# Mutating an antibody against a DUF7710 domain-containing protein

The target is a DUF7710 domain-containing protein from Bacteroidota.

Target sequence: MTEVWVFHGAGGRFTSGVFSTQAQAEVFINRYRLTGILTKYPVDSSAYDWAIQEKLFTPTKPAHYEAGFIQRFTTASQEHYHYDPDDLG

Starting antibody Fv, with heavy (HC) and light (LC) chains each numbered sequentially: VH: EVKLVESGEGLVKPGGSLKLSCAASGFDFDDYFMSWVRQTPEKRLDWVAYIEDEVEVKYYADTVKGRFTISRDNARNTLYLQMSSLKSEDTAMYYCTRDLGKDYYHTFGVWGTGTTVTVSS VL: DIVMTQSQKFMSTSVGDRVSVTCKASQNVSSRVAWYQQKSGQSPKVVIYSASTRQSGVPDRFTGSGSGTDFTLTISNVQSEDLAEYFCHQDHSNPPTFGGGTKLEIK

All structures and binding outcomes here are computed predictions, and none is an experimental measurement.

## Round 1

What happens when E changes to Q at position 54 in HC CDR-H2?

Prediction: Affinity is essentially unchanged, so the starting sequence remains the working design. HC E54 forms a salt bridge with R72 on a target helix, while neutral Q makes no lasting contact. The bridge apparently contributes little.

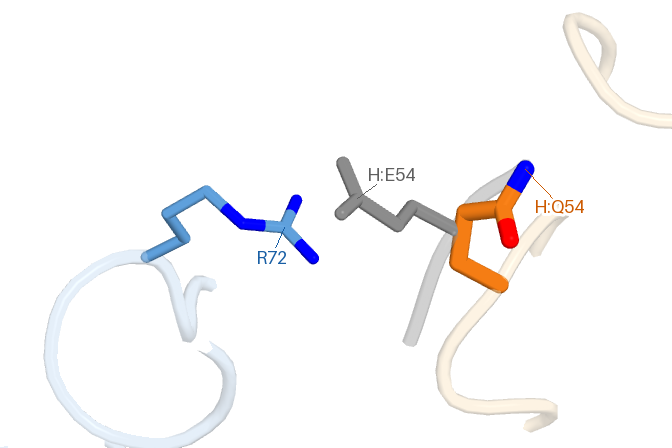
E to Q at HC position 54 beside target R72, with the old side chain gray, the new one orange and target residues blue. Each close-up shows one of several predicted models, with close polar atoms joined by dashes; a bond that most other predictions lack is treated as absent in the text.

## Round 2

What follows from R to Q at position 32 in LC CDR-L1?

Prediction: Predicted affinity falls sharply, and R stays. LC R32 lies against target H82, Y83 and D84 and pairs its charge with D84. Shorter, uncharged Q cannot form that salt bridge, and the variant has no reliable modelled placement.

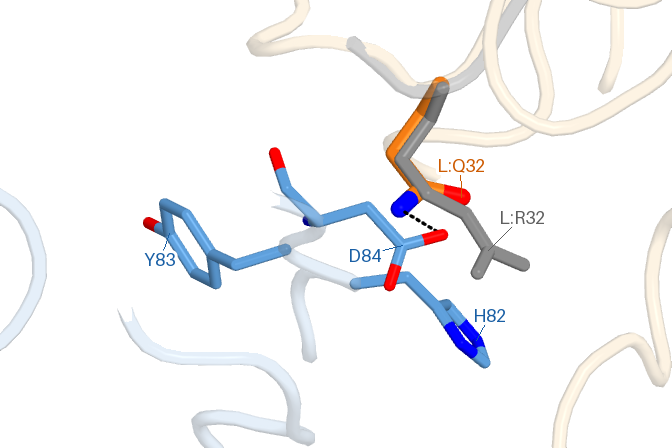
R to Q at LC position 32, with target H82, Y83 and D84.

## Round 3

How does S to D at position 93 in LC CDR-L3 affect binding?

Prediction: It is predicted to weaken binding greatly and is dropped. LC S93 rests against Y81 on a target strand. With D, the complex cannot be modelled confidently, perhaps because a carboxylate is costly to bury beside that ring.

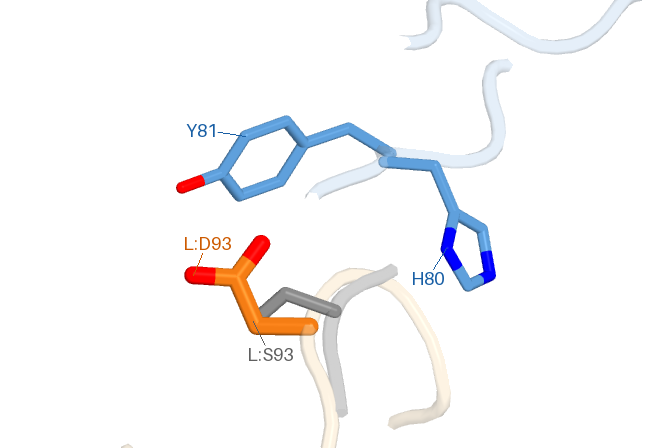
S to D at LC position 93, overlaid on the earlier pose with target H80 and Y81.

## Round 4

What does S to K at position 52 in LC CDR-L2 do?

Prediction: Affinity holds about level, and S remains. LC S52 only grazes target D87. The longer K lies against it, but no salt bridge appears despite their opposite charges.

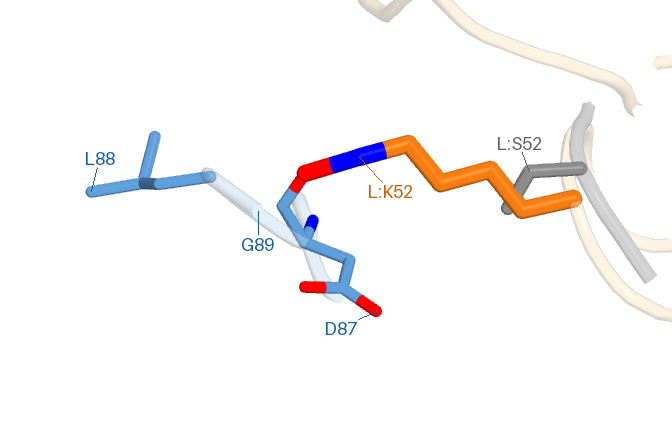
S to K at LC position 52, near target D87, L88 and G89.

## Round 5

What comes of pairing V to Y at position 57 in HC CDR-H2 with S to A at LC position 30?

Prediction: Predicted affinity falls steeply, and neither mutation is kept. HC V57 nestles against target F57, F73 and T75. LC S30 touches target Y83 and hydrogen-bonds to the D84 backbone. The variant's placement is uncertain; crowding by Y or loss of the serine hydroxyl could be responsible.

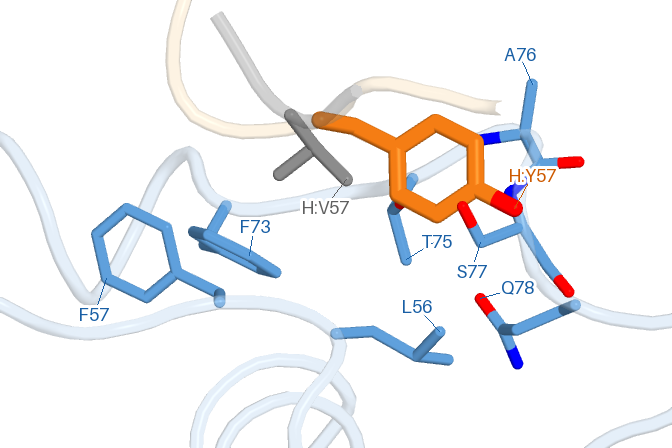
V to Y at HC position 57, overlaid on the earlier pose near target F57, F73 and T75.

## Round 6

How does the design respond to Y to T at position 59 in HC CDR-H2?

Prediction: Predicted affinity rises, and HC T59 joins the working design. Both the large ring and the smaller T merely brush target S77, so the contacts do not explain the gain.

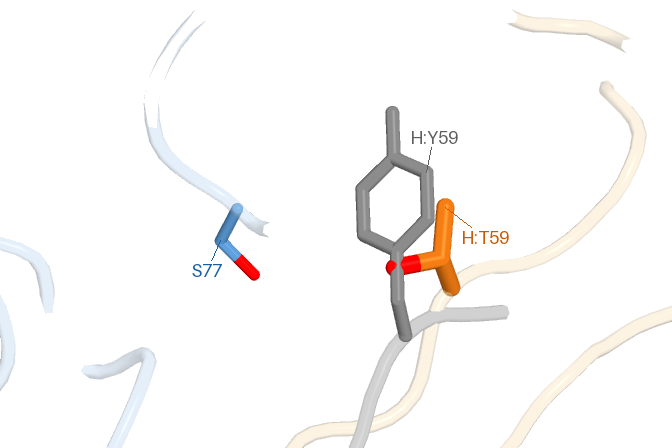
Y to T at HC position 59, beside target S77.

## Round 7

What if Y to L at position 50 in HC CDR-H2 accompanies R to D at LC position 32?

Prediction: The pair is predicted to weaken binding severely and is discarded. HC Y50 sits against target A76, and LC R32 bridges to target D84. No dependable complex emerges. Putting an acid where D84 had a positive partner is a plausible cause, consistent with round 2, though losing the aromatic ring may also matter.

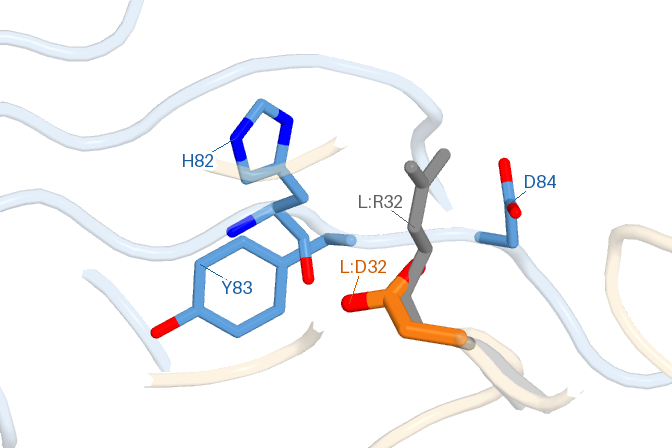
R to D at LC position 32, overlaid on the earlier pose with target H82, Y83 and D84.

## Round 8

What is the effect of S to F at position 31 in LC CDR-L1?

Prediction: Predicted affinity falls, so S stays. LC S31 touches target D84, whereas F spreads across D84, P85 and D86. Meanwhile, LC S30 loses its hydrogen bond to the D84 backbone, and framework LC S67 loses contact with D86. The bulky ring seems to displace its neighbors from this acidic loop.

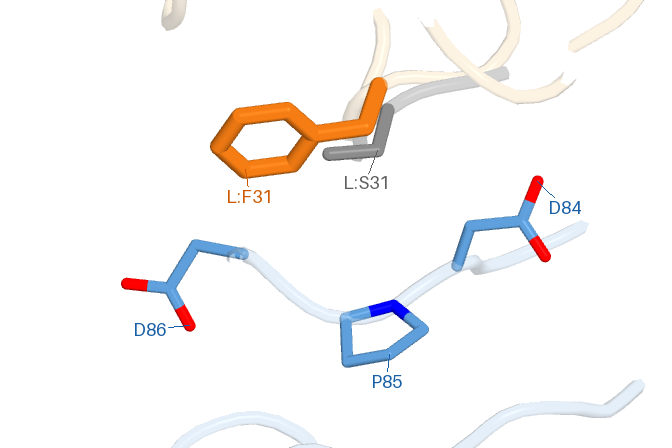
S to F at LC position 31, with target D84, P85 and D86.

## Round 9

How does L to F at position 100 in HC CDR-H3 fare?

Prediction: Affinity is about the same, and L is retained. HC L100 makes only glancing contact with target H82 in the working design. F meets it more fully, without evident benefit.

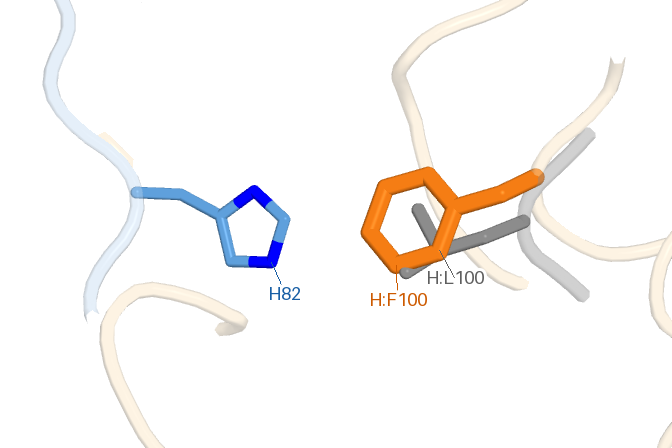
L to F at HC position 100, beside target H82.

## Round 10

What happens with R to K at LC position 32?

Prediction: Predicted affinity falls a long way, and R remains. Like R, K touches target H82, Y83 and D84 and forms the salt bridge; HC H106 even gains a hydrogen bond to target H80. These contacts do not account for the loss. Since Q also fares poorly, arginine's flat guanidinium group may matter beyond its charge.

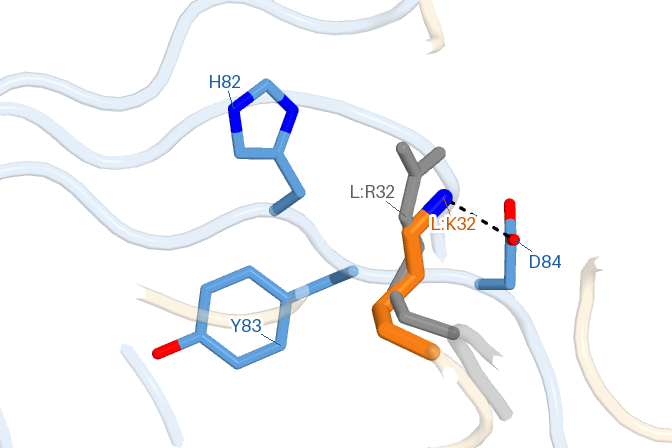
R to K at LC position 32, with target H82, Y83 and D84.

## Round 11

What does H to I at position 92 in LC CDR-L3 do?

Prediction: This mutation is predicted to weaken binding markedly and is set aside. LC H92 contacts target Y81 and Y83 and hydrogen-bonds to the H82 backbone through both its main chain and side chain. The variant cannot be placed with confidence. Branched, nonpolar I probably suits this strand poorly, lacking both a ring and a hydrogen-bonding side chain.

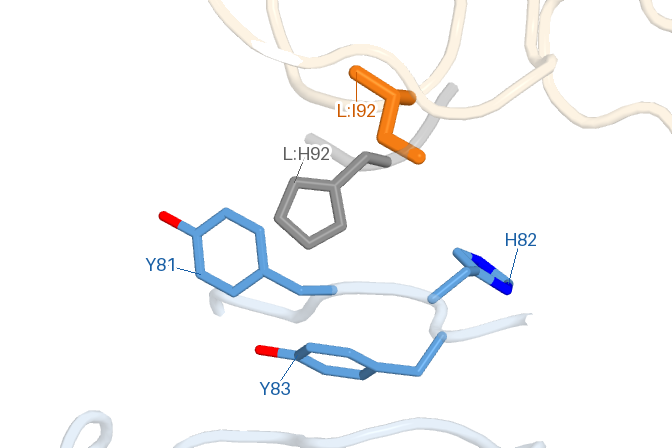
H to I at LC position 92, with target Y81, H82 and Y83.

## Round 12

What results from S to D at position 50 in LC CDR-L2?

Prediction: Predicted affinity falls sharply, so S is kept. LC S50 hydrogen-bonds to target D84. The replacement brings two negative charges together, and LC R32 loses its salt bridge to D84. New hydrogen bonds from HC Y50, HC T59 and LC S31 apparently cannot compensate.

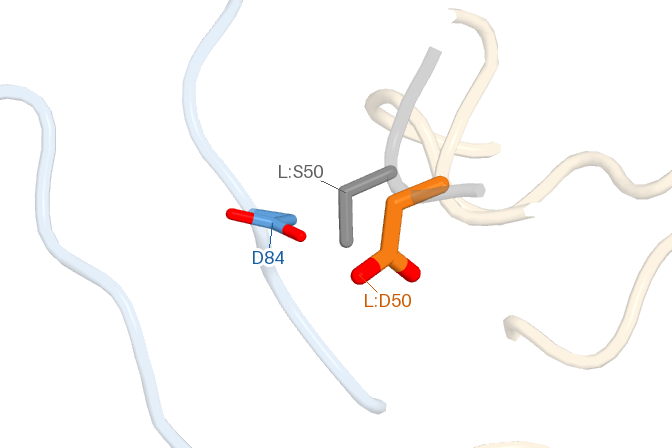
S to D at LC position 50, beside target D84.

## Round 13

How does V to D at position 55 in HC CDR-H2 change things?

Prediction: It is predicted to weaken binding substantially and is not adopted. HC V55 leans on target F69 and F73, while D leaves those rings for a salt bridge with target K61. HC E56 picks up target H64, but HC F33 loses target A76. The aromatic patch seems inhospitable to this charge.

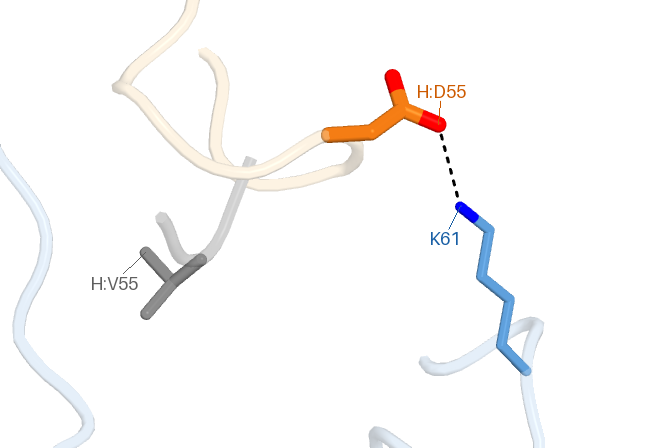
V to D at HC position 55 near target K61, with the old binder overlaid on the new pose.

## Round 14

What happens when Y to F at HC position 50 is combined with V to T at HC position 55?

Prediction: Together they are predicted to strengthen binding, and both enter the working design. HC F50 keeps the contact with target A76 while shedding a hydroxyl. HC T55, neutral and shaped much like V, still meets target F69 and F73. With these contacts unchanged, the gain is unexplained and cannot be credited to either mutation alone.

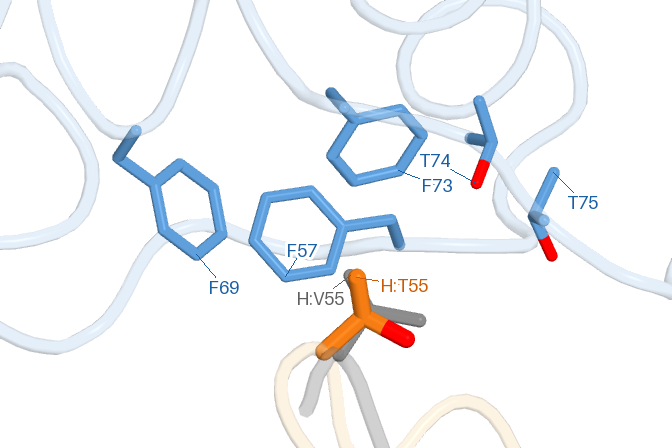
V to T at HC position 55, with target residues including F69 and F73.

## Round 15

What follows from T to V at HC position 55 together with S to N at LC position 52?

Prediction: Predicted affinity falls, leaving the working design as it is. Old and new residues touch the same partners: target F69 and F73 for HC position 55, and target D87 for LC position 52. A preference for T would fit round 14, but N could equally cause the decline.

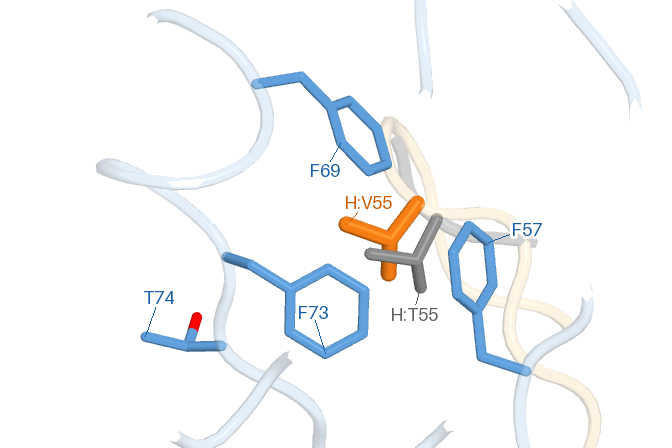
T to V at HC position 55, with target residues including F69 and F73.

## Round 16

What is the effect of S to L at LC position 31?

Prediction: Predicted affinity falls steeply, and S stays. LC S31 now touches target D84 and hydrogen-bonds to D86 and the P85 backbone. L covers all three but forms neither bond, while LC R32, S50 and S67 lose packing against target Y83, D84 and D86, respectively. As with F, hydrophobic bulk appears to disturb the surrounding fit.

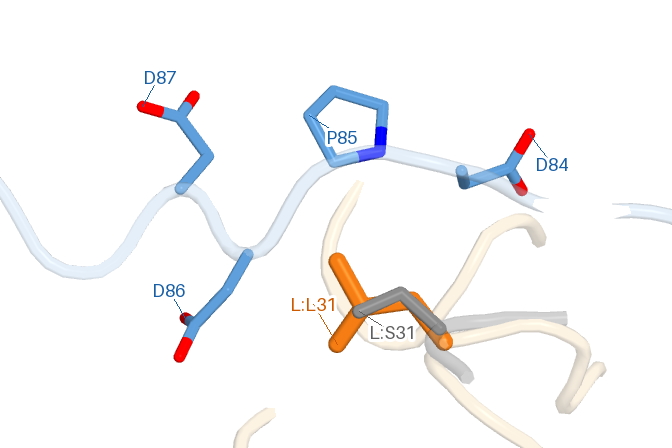
S to L at LC position 31, with target D84, P85, D86 and D87.

## Round 17

What does D to G at position 99 in HC CDR-H3 do?

Prediction: It is predicted to strengthen binding and is carried forward. Neither residue has a persistent target contact. However, HC Y104 now lies against target D84 and hydrogen-bonds to it, and HC Y105 bonds to target H80, while LC S50 loses its packing against D84. Glycine's flexibility, or removal of the charge, may let the loop reposition its tyrosines.

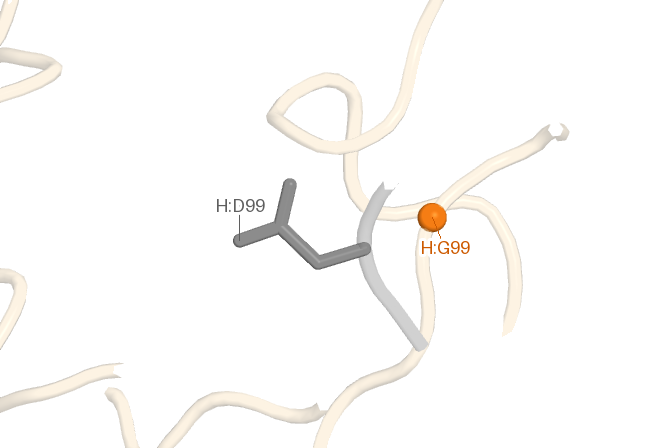
D to G at HC position 99, with no target residue near enough to draw.

## Round 18

What comes of S to R at LC position 50 alongside H to N at LC position 92?

Prediction: Predicted affinity falls greatly, and both mutations are dropped. LC R50 replaces serine's hydrogen bond to target D84 with a salt bridge. LC N92 preserves the bonds to the target H82 backbone but loses contact with Y81 and Y83. HC Y104 and Y105 also lose packing against target D84 and H82, despite some new contacts elsewhere. Crowding around D84, loss of the histidine ring, or both could be responsible.

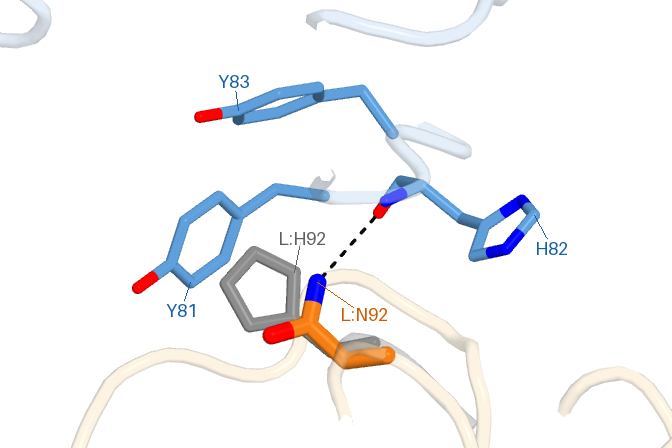
H to N at LC position 92, with target Y81, H82 and Y83.

## The resulting design

The best design comes from round 17 and has far higher predicted affinity than the start, with a confidently modelled interface. Its mutations are all in HC: Y to F at position 50, V to T at position 55, Y to T at position 59 and D to G at position 99.

Best sequence: VH: EVKLVESGEGLVKPGGSLKLSCAASGFDFDDYFMSWVRQTPEKRLDWVAFIEDETEVKTYADTVKGRFTISRDNARNTLYLQMSSLKSEDTAMYYCTRGLGKDYYHTFGVWGTGTTVTVSS VL: DIVMTQSQKFMSTSVGDRVSVTCKASQNVSSRVAWYQQKSGQSPKVVIYSASTRQSGVPDRFTGSGSGTDFTLTISNVQSEDLAEYFCHQDHSNPPTFGGGTKLEIK

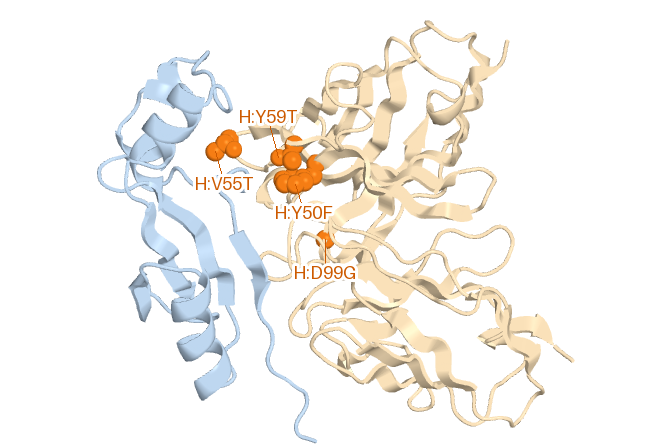
The final complex, with the target pale blue, the antibody pale orange and side chains that differ from the start shown as orange spheres.

## What this target wants from a binder

Along target H80 to D86, the predictions favor arginine at LC position 32 to pair with D84, and histidine at LC position 92 to meet Y81 and Y83 while bonding to the H82 backbone. Small, polar serines suit LC positions 31, 50 and 93; LC S30 also contributes a hydrogen bond. HC Y104 and Y105 bond to target D84 and H80 when glycine occupies HC position 99.

Around target F57, F69, F73, T75 and A76, the favored design uses aromatic HC F33 and F50 against A76, HC E52 for hydrogen bonds to T75 and A76, and compact, neutral HC T55 and V57 against the rings. Threonine is preferred to tyrosine at nearby HC position 59.

The predictions argue against replacing LC R32, even with lysine, against hydrophobic bulk at LC position 31, against isoleucine at LC position 92, and against aspartate at LC positions 50 and 93 or HC position 55. Extra contacts alone do not ensure higher predicted affinity, especially when neighboring residues lose theirs.